# Tuning a nanobody against ribosomal protein bS6

The target was the small ribosomal subunit protein bS6 from Clostridia, possibly a single domain of it: MNKYELAMILSPVLDEEGRVEEVAKIQATLERFGAKIEKVDDWGKRKLAYEIKKVNEGFYSFTAFEAPADAPAEIESRMRIMENVLRYLIIRKEA

The starting binder was a nanobody (VHH) of 113 residues: QVQLVESGGGLVQPGRSLRLSCAASGYTISTNTIAWYRQAPGKQRELVASITISGFQAYADSVKGRFTISRDNGKNTVYLQMNSLKPEDTAVYYCNVILEDYWGQGTQVTVSS

The two are predicted to dock like this:
Amino acid sequence: MNKYELAMILSPVLDEEGRVEEVAKIQATLERFGAKIEKVDDWGKRKLAYEIKKVNEGFYSFTAFEAPADAPAEIESRMRIMENVLRYLIIRKEA
Amino acid sequence: QVQLVESGGGLVQPGRSLRLSCAASGYTISTNTIAWYRQAPGKQRELVASITISGFQAYADSVKGRFTISRDNGKNTVYLQMNSLKPEDTAVYYCNVILEDYWGQGTQVTVSS
Repeated sequence: MNKYELAMILSPVLDEEGRVEEVAKIQATLERFGAKIEKVDDWGKRKLAYEIKKVNEGFYSFTAFEAPADAPAEIESRMRIMENVLRYLIIRKEA
Repeated sequence: QVQLVESGGGLVQPGRSLRLSCAASGYTISTNTIAWYRQAPGKQRELVASITISGFQAYADSVKGRFTISRDNGKNTVYLQMNSLKPEDTAVYYCNVILEDYWGQGTQVTVSS
């Protein structure tokens, strides 16, 4: 089990209920691949440094989790095809 | 065979409380995120609350502070405590296993004076 952080930006076109649902689906995806979620930090809507997919703002969220070493690749393959995820990055954290 | 059965709905006056239950069989609810959705006539179904395997809870803004989701893994049941009910909460409420697309039949909640 390694420690990771998922940083992600969600589409600003989501209303509050859509954003909550998208986060719930992502959390369920993490746990399906063996993640233990430790902390979720939602920063709300922020301006982007540059335009992504014709928008210049998005919802920022950070999730700290522990998972098996093969989980990040599986999680990224699922997140890559999620239309409402503008950007994501999984970083391994120092033990 | 997966079955989700919602119960606890009814007709209540504004300001009152109801507790919904979702009893599962053929599926262990501790293995995925469980959510409550609602659908009012003529509207799209919307997420109301969710609870993850780790116990993190999320709520739609319209129900924050009034509704509480909980899970009893020993009884394989998820609950939705609904306080301070408003006419706008009138809908059929469904429980759902996210990512598995398992849905119950729904239970009607009507809030009317």

The site on bS6 had two parts. A helical stretch from E16 to R32 mixed charged and polar side chains with the small nonpolar V20, A24 and A28, and a neighbouring strand contributed I37, E38, K39 and V40. Residues are numbered sequentially along each chain, without an antibody numbering scheme, and CDR1, CDR2 and CDR3 denote the nanobody's three variable loops.

All structures and binding outcomes here were computed, and none was tested by experiment. A script chose each mutation and applied it to the best design so far, called the reference. The first reference was the starting nanobody, which could not be placed reliably on the target.

## 1. F56M

The first design exchanged the aromatic F56 in the binder's CDR2 for a flexible methionine. With the starting pose uncertain, the phenylalanine had no contacts that could be trusted.

Computed binding went down, and the mutation was dropped. The mutant's placement was also uncertain, so the structures offered no explanation.

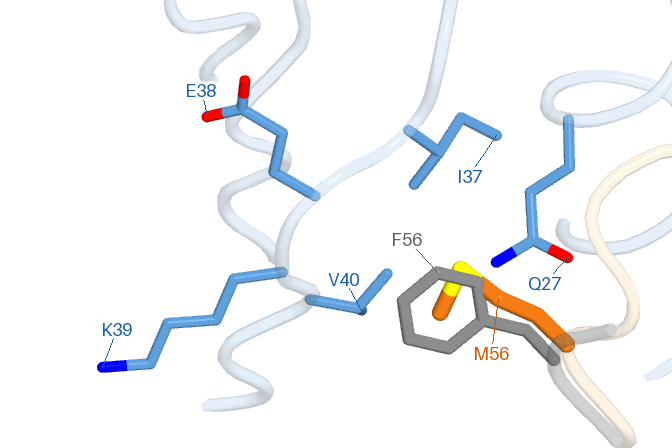
F56M is shown near target residues Q27, I37, E38, K39 and V40, with the old side chain in gray, the new one in orange and the target's residues in blue. Here and below, any dashes link polar atoms that lie close in one sampled model; the discussion ignores those that don't recur across predictions.

## 2. I98D

In CDR3, the binder's hydrophobic I98 became a negatively charged aspartate. The isoleucine's partners on the target were unknown at this stage.

This design was expected to be a weaker binder than the start, which remained the reference. Neither had a dependable pose, so the loss could not be traced to any contact.

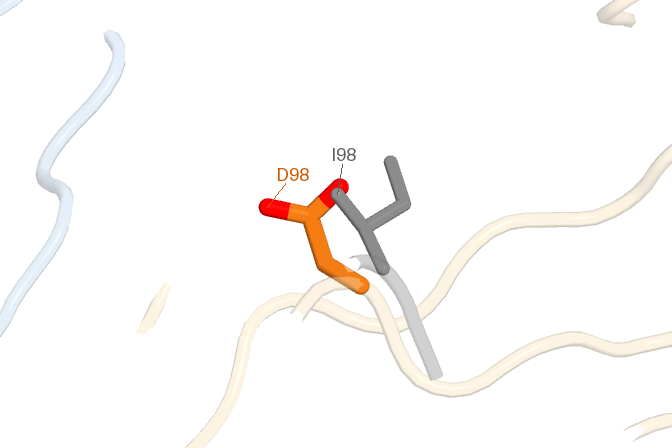
I98D is shown with the old binder laid onto the new pose and no target residue near enough to draw.

## 3. I53G

This mutation removed the side chain of the binder's I53, a CDR2 residue with no assignable contacts in the starting model.

The change was predicted to strengthen binding, and I53G was carried forward in the new reference. The nanobody now took a well-defined position, with the backbone of G53 hydrogen-bonded to target E31. Glycine needs little room and allows backbone angles that other residues disfavor, and either property may have let the loop approach the glutamate.

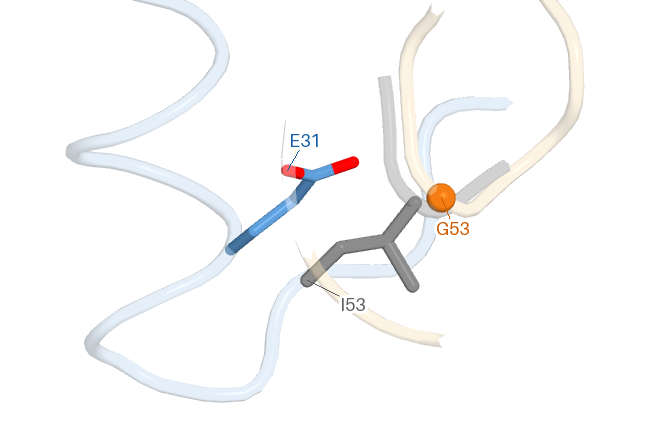
I53G is shown beside target E31.

## 4. G53T

The binder's G53, whose backbone bonded to target E31, was next replaced by threonine, a small polar residue.

Computed binding fell, so glycine stayed. The model no longer settled on a pose. Like isoleucine, threonine branches right beside the backbone, and it plausibly crowded or strained the loop despite its hydroxyl group.

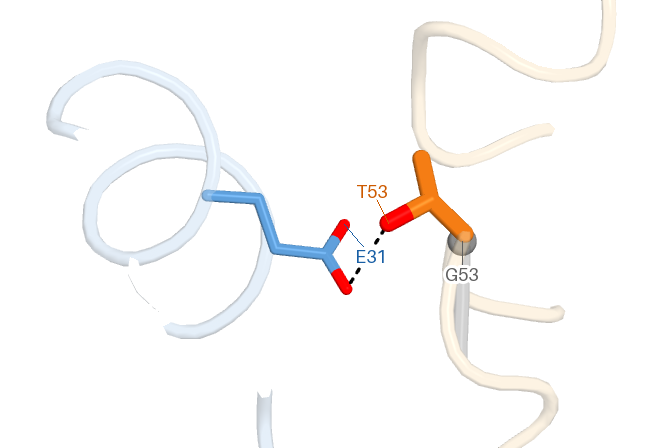
G53T is shown with target E31.

## 5. F56A

Alanine replaced the binder's F56, whose ring lay against target I37, E38, K39 and V40 in the reference.

The result was expected to be a much weaker binder and was discarded. No reliable pose remained. A lone methyl group was probably too short to reach the strand and cover its nonpolar I37 and V40.

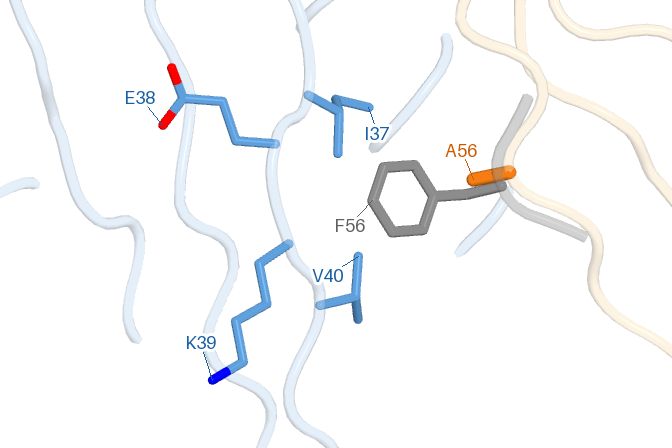
F56A is shown against target I37, E38, K39 and V40.

## 6. L99K

The binder's L99, in CDR3, was changed to lysine. The leucine had nestled among K25, A28, T29 and R32 on the target helix.

Computed binding dropped sharply, and leucine was retained. The mutant could not be docked with confidence. A likely reason was that lysine brought a positive charge between target K25 and R32, whereas leucine could lie against their hydrocarbon stems without repulsion.

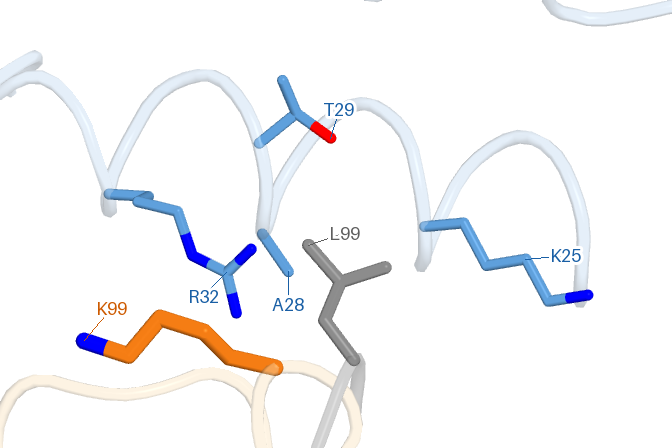
L99K is shown with the variant laid onto the earlier design's pose, among target K25, A28, T29 and R32.

## 7. N32H

In CDR1, histidine took the place of the binder's N32, which had only grazed target E31.

This mutation was predicted to strengthen binding greatly, and the reference became N32H/I53G. H32 made equally slight contact with E31, so the contacts did not explain the gain. The ring may have steadied CDR1 in a useful shape, but that was conjecture.

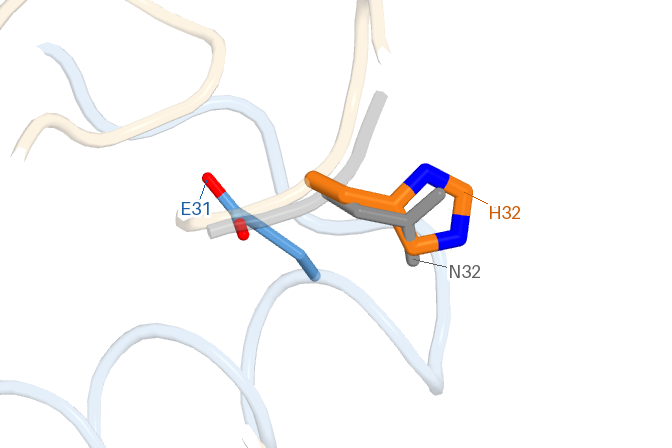
N32H is shown next to target E31.

## 8. S54R

The binder's small S54, in CDR2, became a long, positively charged arginine. Serine had rested against target I37 and hydrogen-bonded to its backbone.

Computed binding went down steeply, and the reference stood. R54 lay against target E31 and K36, bonded through its own backbone to E31, and formed a hydrogen bond to the backbone of target A35.

Nearby contacts shifted too. Binder T52 left target Q27 to touch and hydrogen-bond with E31, binder F56 picked up Q27, and binder T33 lost both of its hydrogen bonds to E31. The new contacts apparently could not repay the loss of the original network, a reminder to inspect a mutation's neighbours as well.

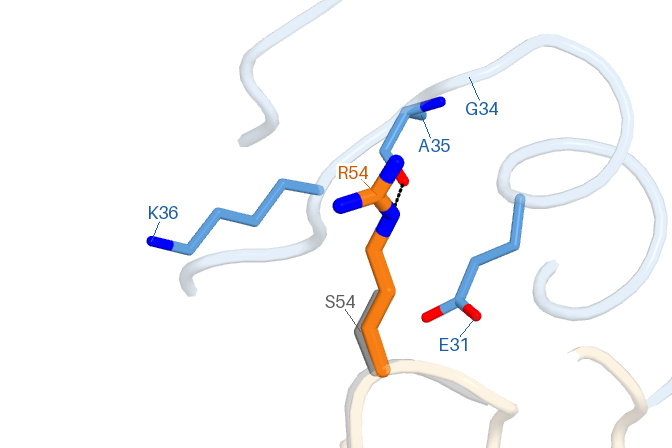
S54R is shown with the old binder laid onto the new pose, near target E31, G34, A35 and K36.

## 9. T52M

Methionine was substituted for the binder's T52, a CDR2 residue that sat against target Q27 and I37, between helix and strand.

The design was expected to bind far more weakly and was set aside. Its position on the target became uncertain. The longer side chain may not have fitted a space that suited the compact threonine.

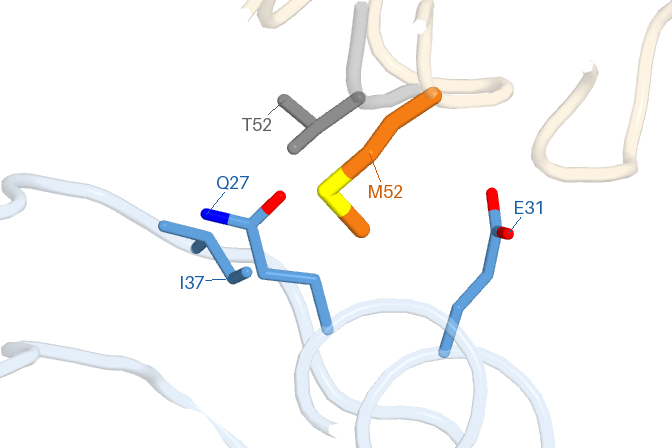
T52M is shown among target Q27, E31 and I37.

## 10. Y59K

At the end of CDR2, the binder's Y59 was mutated to lysine. The tyrosine had made only glancing contact with target E16 and V20.

A large fall in computed binding followed, so tyrosine was kept. K59 merely brushed V20, and two contacts disappeared elsewhere: binder L47 with target V20, and binder T52 with target I37. The ring may therefore have supported the nanobody's binding surface while touching little of the target itself.

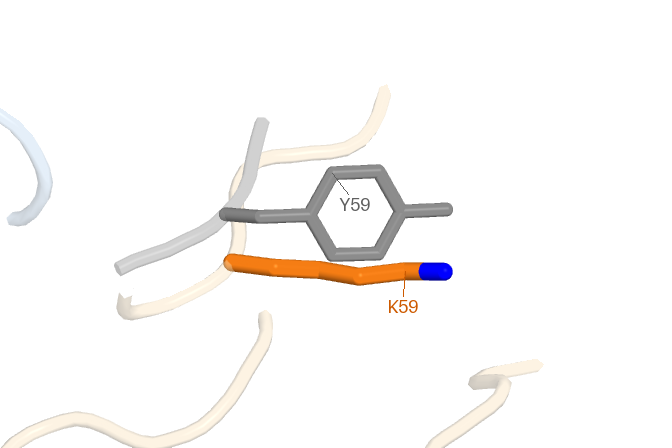
Y59K is shown with no target residue close enough to draw.

## 11. L99I

This design swapped the binder's L99 for its isomer, isoleucine. Besides contacting target K25, A28, T29 and R32, the leucine formed a hydrogen bond from its backbone to R32 in the reference.

The swap was predicted to weaken binding substantially and was rejected. I99 kept only the contact with A28. In CDR2, binder T52 lost its contact with target I37, and binder S54 traded its bond to the I37 backbone for one from its own backbone to target E31.

Hydrophobic character alone was evidently insufficient here. Moving the branch closer to the backbone probably spoiled the fit against the helix and shifted the nanobody.

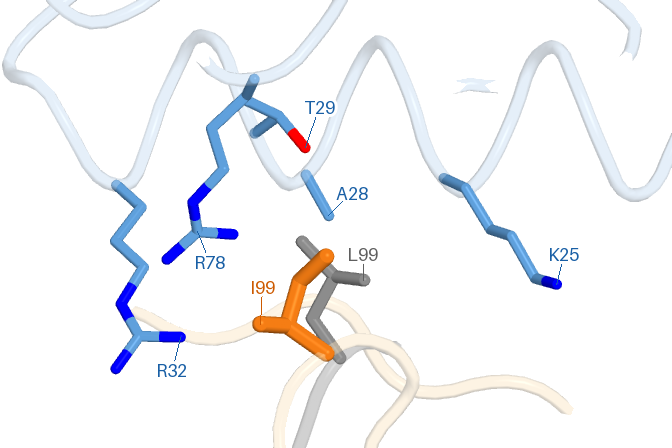
L99I is shown with target K25, A28, T29, R32 and R78.

## 12. T31Y

The binder's T31, a CDR1 residue in marginal contact with target E31, was enlarged to tyrosine.

Computed binding declined, leaving the reference unchanged. Y31 still only skimmed E31, so the added bulk found no new partner. The contacts gave no clear cause for the decline.

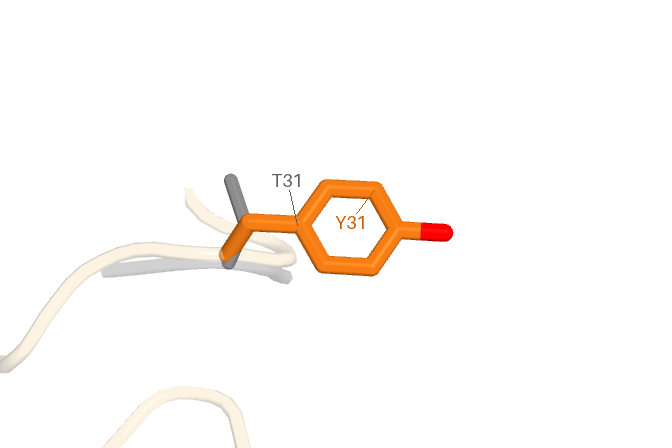
T31Y is shown without target residues, as none was close enough to draw.

## 13. I98E

Glutamate replaced the binder's I98, which in the reference covered A24, K25 and A28 on the target helix.

This design was expected to be a far weaker binder, and it was not kept. No trustworthy pose emerged. Although target K25 offered a possible charge partner, burying a carboxylate against two alanines was probably costly. The same reading would fit the earlier result with aspartate.

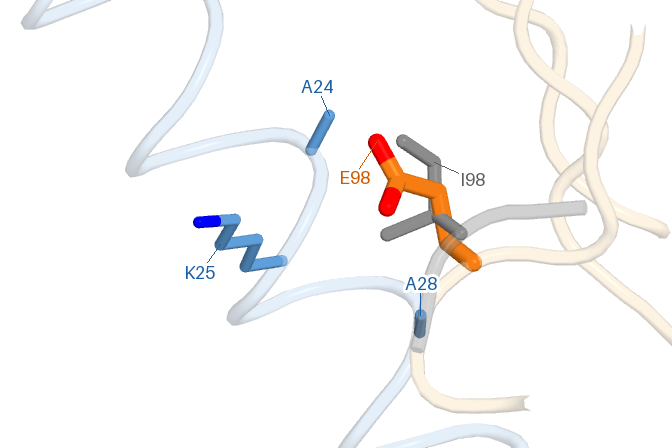
I98E is shown against target A24, K25 and A28.

## 14. F56V

The binder's F56, still spanning target I37, E38, K39 and V40, was changed to the smaller, branched valine.

Computed binding went up, and the reference became N32H/I53G/F56V. V56 touched only I37 and V40, the two hydrophobic members of that group.

Valine may have supplied enough bulk to cover this pair without pressing against the charged E38 and K39. On that view alanine was too small and methionine perhaps too long or flexible, though methionine was tried only in the poorly defined starting design.

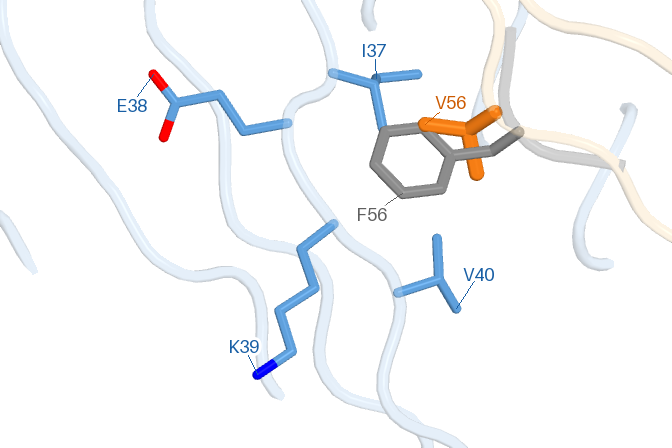
F56V is shown alongside target I37, E38, K39 and V40.

## 15. G53L

Leucine was introduced at the binder's G53, where the CDR2 backbone hydrogen-bonded to target E31.

The mutation was predicted to weaken binding severely, and glycine remained. The nanobody could no longer be placed reliably. Isoleucine, threonine and leucine had all fared worse than glycine, which suggested that the loop needed its small size or backbone freedom, wherever the alternative side chain branched.

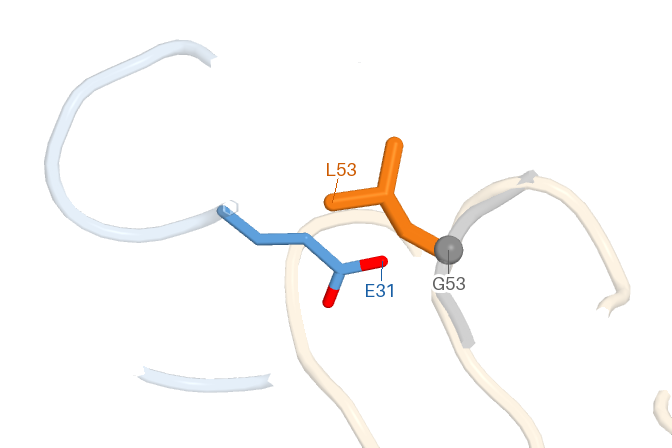
G53L is shown near target E31.

## 16. T33M

In CDR1, the binder's T33 became methionine. The threonine had touched target A28 and held target E31 with hydrogen bonds from both its backbone and its side chain.

Computed binding went down by a wide margin, and the mutation was dropped. The mutant had no dependable pose. Methionine lacks the hydroxyl that bonded to E31, and its length may also have pushed the loop away from the helix.

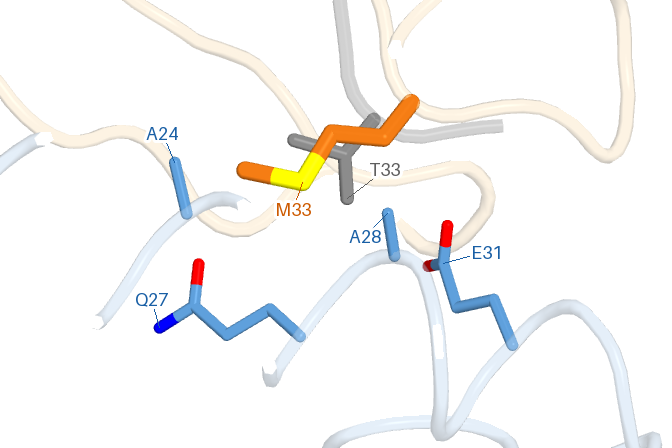
T33M is shown among target A24, Q27, A28 and E31.

## The final design

The best design overall was N32H/I53G/F56V: QVQLVESGGGLVQPGRSLRLSCAASGYTISTHTIAWYRQAPGKQRELVASITGSGVQAYADSVKGRFTISRDNGKNTVYLQMNSLKPEDTAVYYCNVILEDYWGQGTQVTVSS

It was expected to be a much stronger binder than the start, and its interface was modelled with confidence.

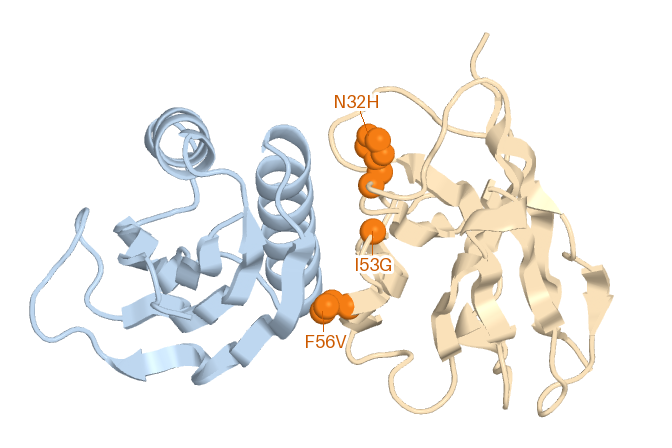
The whole final complex is shown with the target in pale blue, the binder in pale orange and the side chains that differ from the start as orange spheres.

## What this target wants from a binder

The predictions favored small residues that formed close hydrogen bonds around target E31. Binder T33 held this glutamate through hydroxyl and backbone, G53 added another backbone bond, and S54 reached the backbone of target I37. Next to them, a compact T52 fitted against target Q27 and I37. Every larger replacement at these four positions lowered computed binding.

They also favored nonpolar side chains of particular shapes: valine at binder position 56 for target I37 and V40, isoleucine at 98 for A24, K25 and A28, and leucine at 99 for K25, A28, T29 and R32. The substitutions to avoid were alanine or methionine at 56, acidic residues at 98, and lysine or even isoleucine at 99. Binder H32, Y59 and T31 were preferred to their tested alternatives despite little direct contact.

Around this core, binder E100 formed a salt bridge with target R32. In the binder's framework, Y37 hydrogen-bonded to target E21 and L47 lay against target V20 and E21, while E46 and D61 sat near the like charges of target E17 and E16, respectively. None of these five binder positions was mutated, so the predictions left open which side chains would serve best there.